# Reading a minibinder's interface with Selenoprotein W

The binder covers a mostly helical surface of Selenoprotein W, where polar and charged side chains mingle with leucines beside a short stretch of loop. It is a 94-residue minibinder that meets this surface with its first helix.

Target sequence: MGLQIHVVFCGSCGYKSKFLQLKKSLEVEFPGELEITGEGTQTRSGKFEVVTKDGKVLHSKENGEGFVDNDKLQKIVAWIQAALRK

Starting binder: SPPSRAEAIRYIREVRWNLINVEVSLEHLEGAPPGSPLPRESVRNVRAAIRRILRALRQLGDPEYAREIRPIVREMRRRLRKIIREARRAARNQ

The predicted pose of the binder on its target:
Amino acid sequence: MGLQIHVVFCGSCGYKSKFLQLKKSLEVEFPGELEITGEGTQTRSGKFEVVTKDGKVLHSKENGEGFVDNDKLQKIVAWIQAALRK
Amino acid sequence: SPPSRAEAIRYIREVRWNLINVEVSLEHLEGAPPGSPLPRESVRNVRAAIRRILRALRQLGDPEYAREIRPIVREMRRRLRKIIREARRAARNQ
Repeated sequence: MGLQIHVVFCGSCGYKSKFLQLKKSLEVEFPGELEITGEGTQTRSGKFEVVTKDGKVLHSKENGEGFVDNDKLQKIVAWIQAALRK
Repeated sequence: SPPSRAEAIRYIREVRWNLINVEVSLEHLEGAPPGSPLPRESVRNVRAAIRRILRALRQLGDPEYAREIRPIVREMRRRLRKIIREARRAARNQ
């Protein structure tokens, strides 16, 4: 049973590739420790929201954080590292 | 001056982040039906990701690692050029 992360992204905006990039990057950093799922909206939502099953928001484009870049990736990685040490 | 250990990890992560971006994007572009319009934003994004890889390699300053990565980037550029060429050819035939 791994740490569960869910990503809601704008499917019609073409953000599936950004979701796959994040998913693969986190799997490289934490092999076998995560369960990452994604949901692409059919509407042009503009969303890219990264949340845990417990409702912790790791990244939110709606809240002005933009897409995940390397700086944002490092913040997400740091949070996951801390969560997994427990 | 050479990067600290923390900076080096960050640069290597930047390289890997962008290599994955390019690979996912190229697979998507290569999987498009023949004759599909060329998605210019996707091409632009792939080129930008390649530039970030090369910048991160310079910042890392590790020639051995750069020697491993540069052939991968060269092949990615070749794949992108092929995609662009095929899309232009298909557009002329319509």

All structures and binding effects here are computed rather than measured. Each round is compared with the baseline, the best design so far, and substitutions carry forward only when they improve on it.

## 1. E14R

Q: Binder E14 hydrogen-bonds to target N70 and rests against it. How does E14R alter recognition?

A: Predicted recognition worsens. No reliable pose emerges, so contacts cannot explain the cost of reversing this charge.

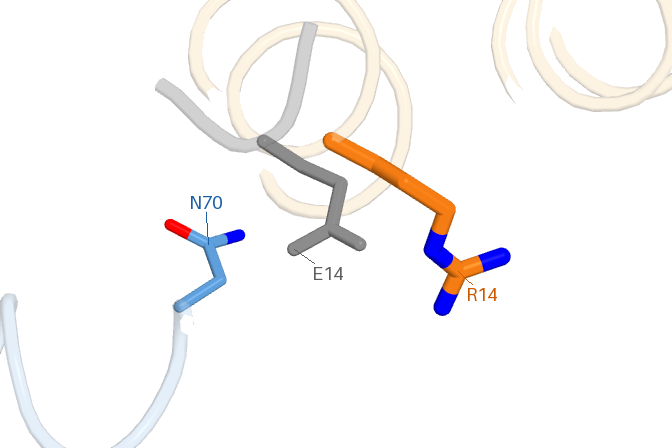
E14R beside target N70, with the old side chain gray, the new one orange and the target blue. The close-ups each come from a single predicted structure, whose polar contacts are dashed; the text goes by what most predictions agree on, which may be fewer bonds.

## 2. I20L

Q: Binder I20 lies against target Q21, K24 and S25. Is I20L a favourable change?

A: No, it is predicted to be strongly unfavourable. The binder's placement becomes uncertain. Leucine is the same size as isoleucine, so branching may matter here.

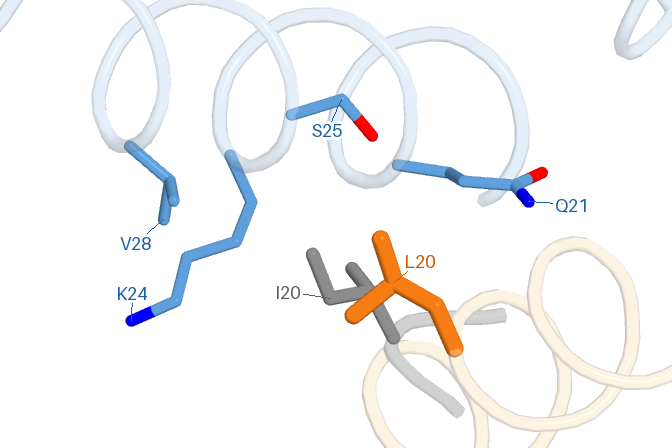
I20L with target Q21, K24, S25 and V28.

## 3. R10H and E14S

Q: Binder R10 forms a salt bridge with target D71 and touches Q74, while binder E14 hydrogen-bonds to target N70. Would R10H with E14S strengthen the grip?

A: No, the modelled grip weakens, with no dependable pose. The shorter side chains may miss their polar partners, though neither can be blamed alone.

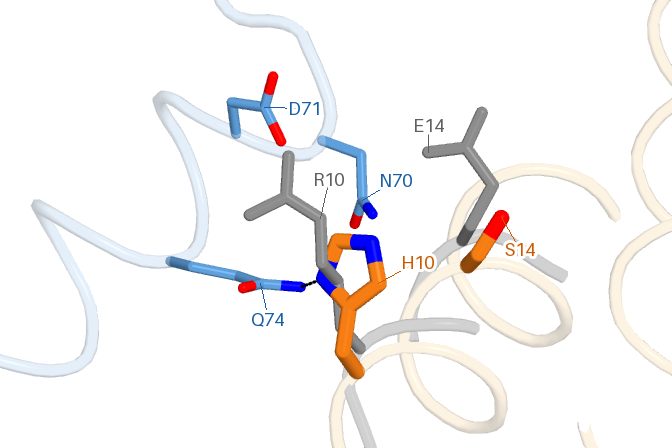
R10H and E14S with target N70, D71 and Q74.

## 4. N21H

Q: Binder N21 sits against target Q21. How does N21H affect recognition?

A: Recognition is predicted to worsen. Histidine still meets target Q21, but binder V24 loses target L20, suggesting that the bulkier ring nudges the helix.

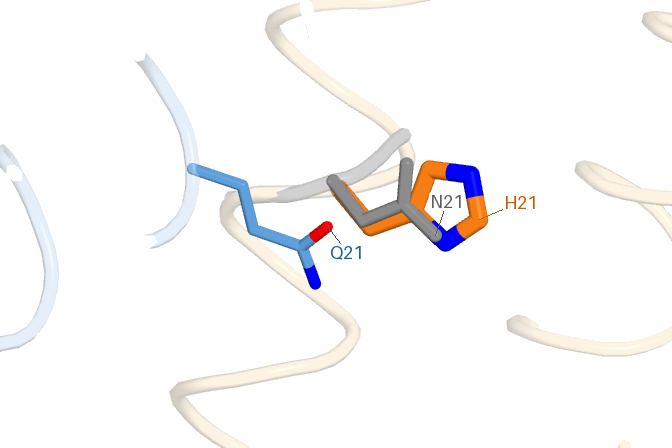
N21H beside target Q21.

## 5. R13G and H28M

Q: Binder R13 pairs with target E29 in a salt bridge and touches L73 and Q74, while binder H28 has no stable partner. Is R13G with H28M favourable?

A: Yes, strongly so in the prediction, and both substitutions enter the baseline. G13 only grazes target N70, and M28 settles against target S17. Binder R10 loses target Q74, and binder E14 loses its hydrogen bond and packing with target N70. Less bulk at 13, new packing at 28, or both may outweigh these losses.

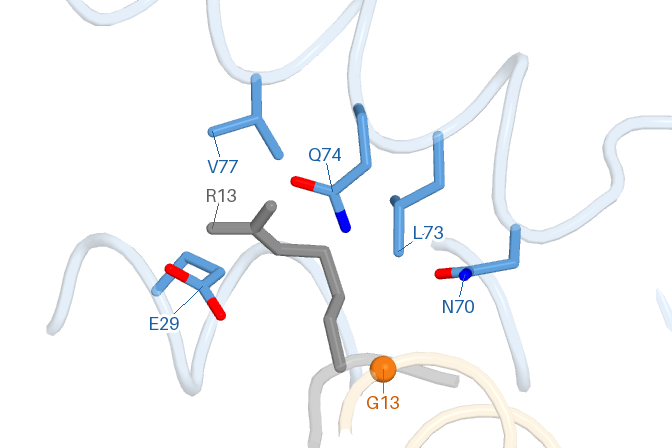
R13G with target E29, N70, L73, Q74 and V77.

## 6. W17H

Q: Binder W17 makes a backbone hydrogen bond with target Q21 and nestles among Q21, L22, S25, V68, D69, N70 and L73. Would W17H tighten the grip?

A: No, the predicted grip weakens greatly. Histidine keeps only target D69, N70 and L73, while contacts shift around binder I20, N21 and V24. The smaller ring probably cannot span the patch that tryptophan covers.

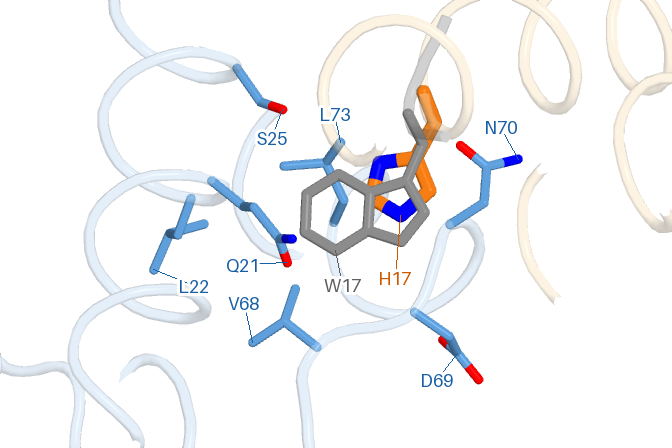
W17H with target Q21, L22, S25, V68, D69, N70 and L73.

## 7. G13Q and W17S

Q: Binder G13 grazes target N70, and binder W17 bridges the target's helices and loop. How does G13Q with W17S alter recognition?

A: Computed recognition worsens sharply, leaving no trustworthy pose. Losing the aromatic ring is a plausible cause, though G13Q may contribute.

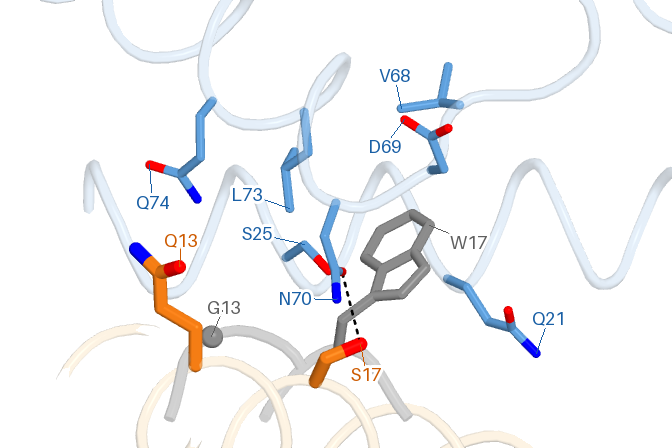
G13Q and W17S with target residues including Q21, N70 and L73.

## 8. R10D and E14Q

Q: Binder R10 lightly brushes target N70 and D71, and binder E14 just reaches target N70. Is R10D with E14Q favourable?

A: No, the pair is predicted to be unfavourable. D10 hydrogen-bonds to target N70 but lies near the negative D71, while binder Q14 stays marginal. Repulsion between like charges may be responsible, although the substitutions are not separated.

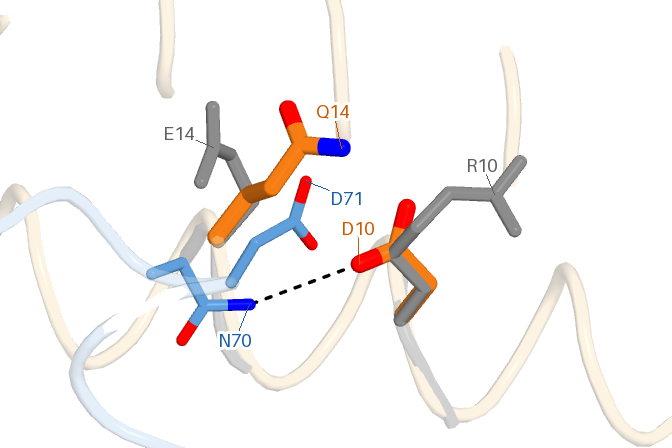
R10D and E14Q with target N70 and D71.

## 9. G13L

Q: Binder G13 has only faint contact with target N70. Would G13L strengthen the grip?

A: No, the modelled grip weakens, even though leucine reaches target Q74. A side chain here may keep the helix from seating closely.

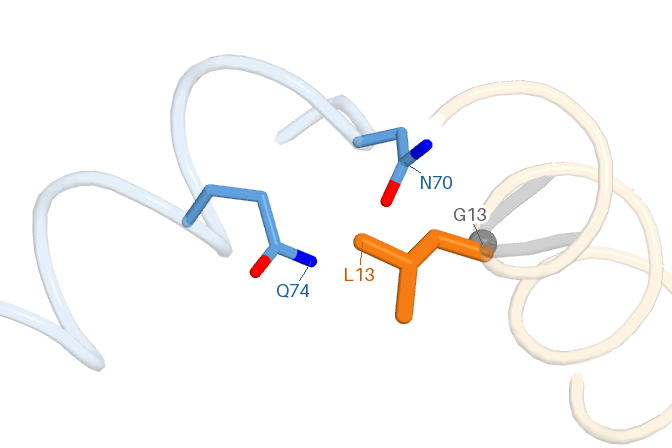
G13L with target N70 and Q74.

## 10. S25L

Q: Binder S25, on the first helix, makes no lasting target contact. How does S25L change recognition?

A: Predicted recognition improves, and S25L joins the baseline. Leucine only skims target S17, so contacts explain little. Its greater tendency to form helices may help.

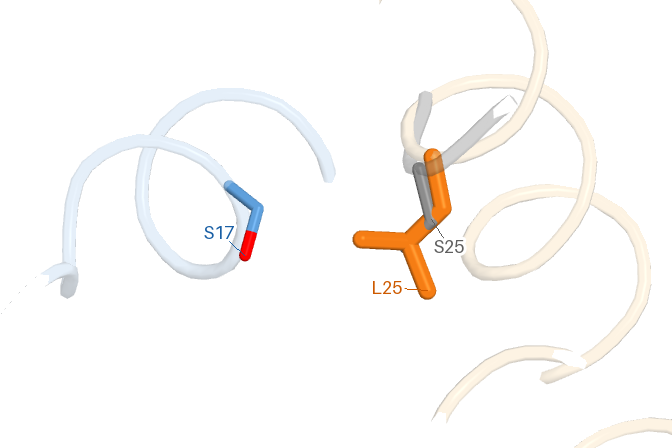
S25L beside target S17.

## 11. I20Y and N21Q

Q: Binder I20 rests on target Q21, K24 and S25, and binder N21 also meets target Q21. Is I20Y with N21Q favourable?

A: No, the prediction is very unfavourable. Tyrosine trades target Q21 for V28, while the new glutamine keeps asparagine's partner. Enlarging both neighbours may crowd the interface.

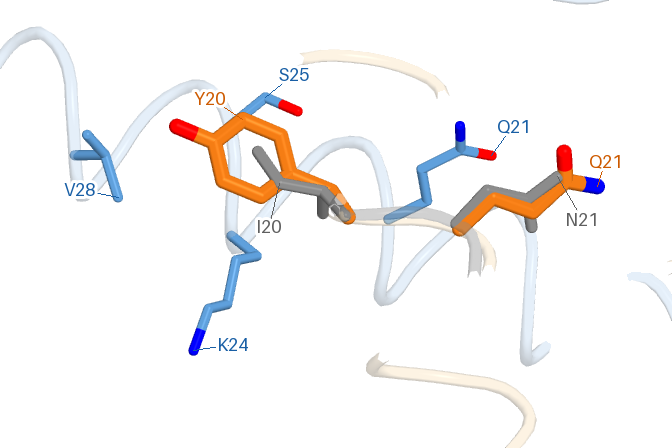
I20Y and N21Q with target Q21, K24, S25 and V28.

## 12. R10N

Q: Binder R10 now makes a backbone hydrogen bond with target N70. Would R10N improve the grip?

A: No, predicted binding stays roughly where it is, and the baseline keeps R10. Asparagine retains that bond and adds another to target N70, suggesting that positive charge is dispensable here.

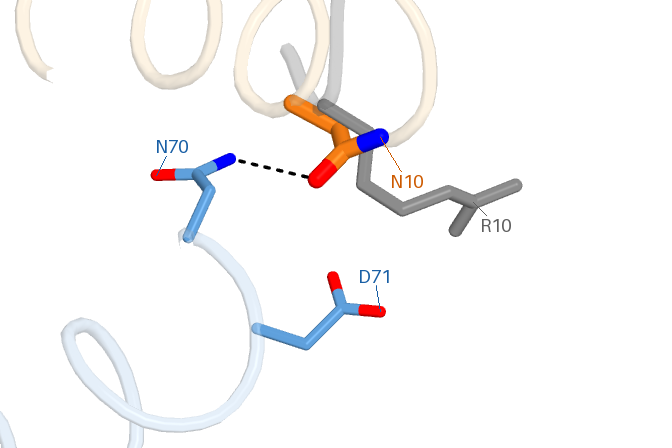
R10N with target N70 and D71.

## 13. P33K

Q: Binder P33 sits in a loop without a regular target partner. How does P33K alter recognition?

A: Computed recognition is essentially unchanged, and P33 stays. Lysine finds no partner either, probably because it lies outside the interface.

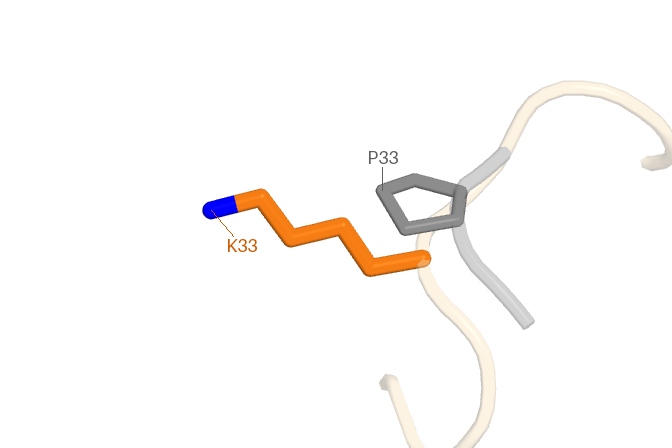
P33K, with no target residue near enough to draw.

## 14. R10M and L25V

Q: Binder R10 has its backbone hydrogen bond with target N70, and binder L25 skims target S17. Is R10M with L25V favourable?

A: No, it is predicted to be unfavourable. Methionine and valine only brush those respective partners, and a salt bridge between binder E27 and target K24 disappears. The lost polar contacts or valine's poorer fit to a helix could contribute.

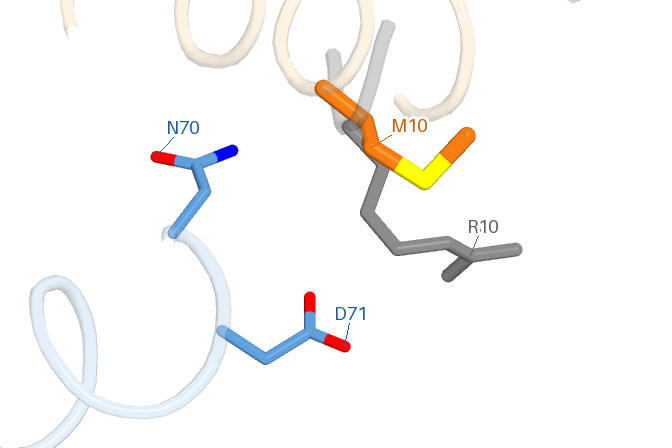
R10M with target N70 and D71.

## 15. W17I

Q: Binder W17 reaches from target Q21, L22 and S25 across to V68, D69, N70 and L73. Would W17I strengthen the grip?

A: No, the predicted grip weakens. Isoleucine holds only target D69, N70 and L73. Among other shifts, binder R16 gains a salt bridge to target E29, while binder E27 loses its bridge to target K24. Hydrophobicity alone seems unable to replace the broad ring.

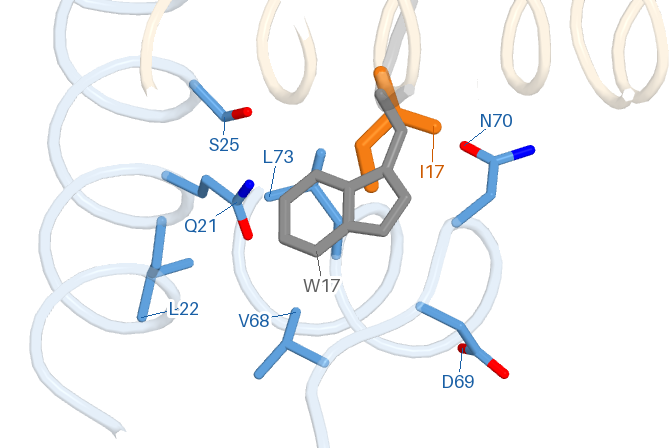
W17I with target Q21, L22, S25, V68, D69, N70 and L73.

## 16. N21G

Q: Binder N21 leans on target Q21. How does N21G affect recognition?

A: Modelled recognition improves, and N21G enters the baseline. Glycine scarcely meets target Q21, but binder L25 now rests against target S17. Removing the side chain may let the helices approach, which fits histidine's poorer showing.

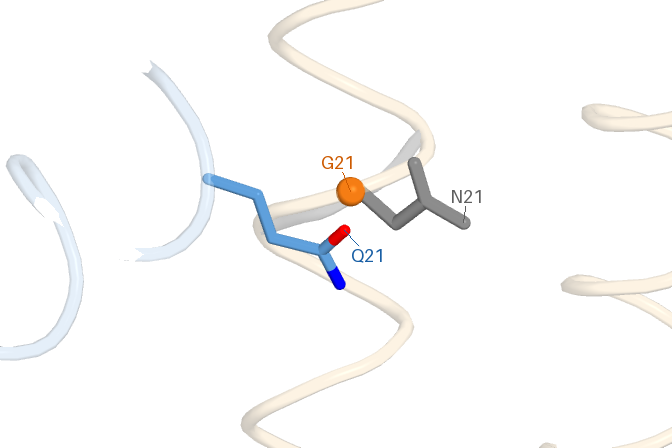
N21G beside target Q21.

## 17. I20L

Q: Binder I20 now contacts target Q21 and S25. Is I20L favourable on this baseline?

A: No, the prediction is unfavourable. Leucine keeps target S25 but exchanges Q21 for K24. As in round 2, isoleucine's branching near the backbone appears to fit better.

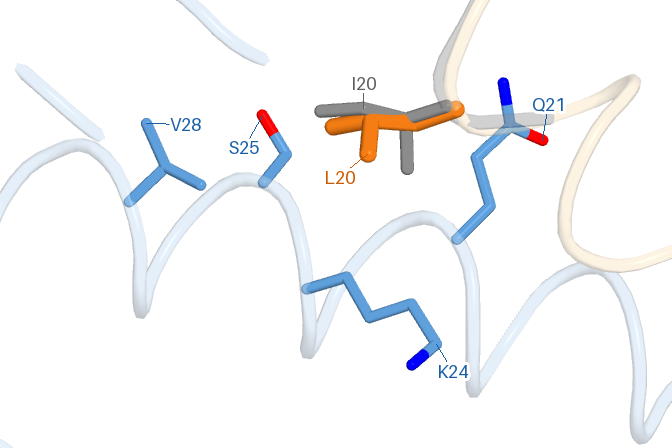
I20L with target Q21, K24, S25 and V28.

## What this target wants from a binder

The best design carries R13G, N21G, S25L and H28M. It ranks far above the start in predicted binding, and its interface is modelled with confidence.

Final binder: SPPSRAEAIRYIGEVRWNLIGVEVLLEMLEGAPPGSPLPRESVRNVRAAIRRILRALRQLGDPEYAREIRPIVREMRRRLRKIIREARRAARNQ

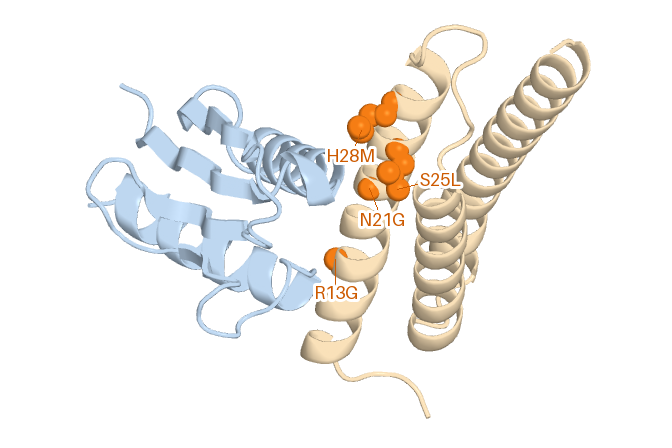
The final complex, with the target pale blue, the binder pale orange and side chains that differ from the start as orange spheres.

The predictions favour a binder helix anchored by a broad tryptophan at 17, spanning the target's helices and loop, with isoleucine at 20 against target Q21 and S25. Further along, hydrophobic binder residues V24, L25 and M28 gather around target S17, with V24 also meeting target L20 and K24. Binder E27 supplies a negative partner for target K24.

Glycine is favoured at binder positions 13 and 21, probably because it leaves room for close approach. At binder position 10, arginine or asparagine maintains hydrogen bonding to target N70.

The predictions argue against shrinking binder W17, reshaping I20 or adding bulk at 13 and 21. More tentatively, they discourage a negative charge near target D71, and they disfavour arginine at binder position 14 in the starting design.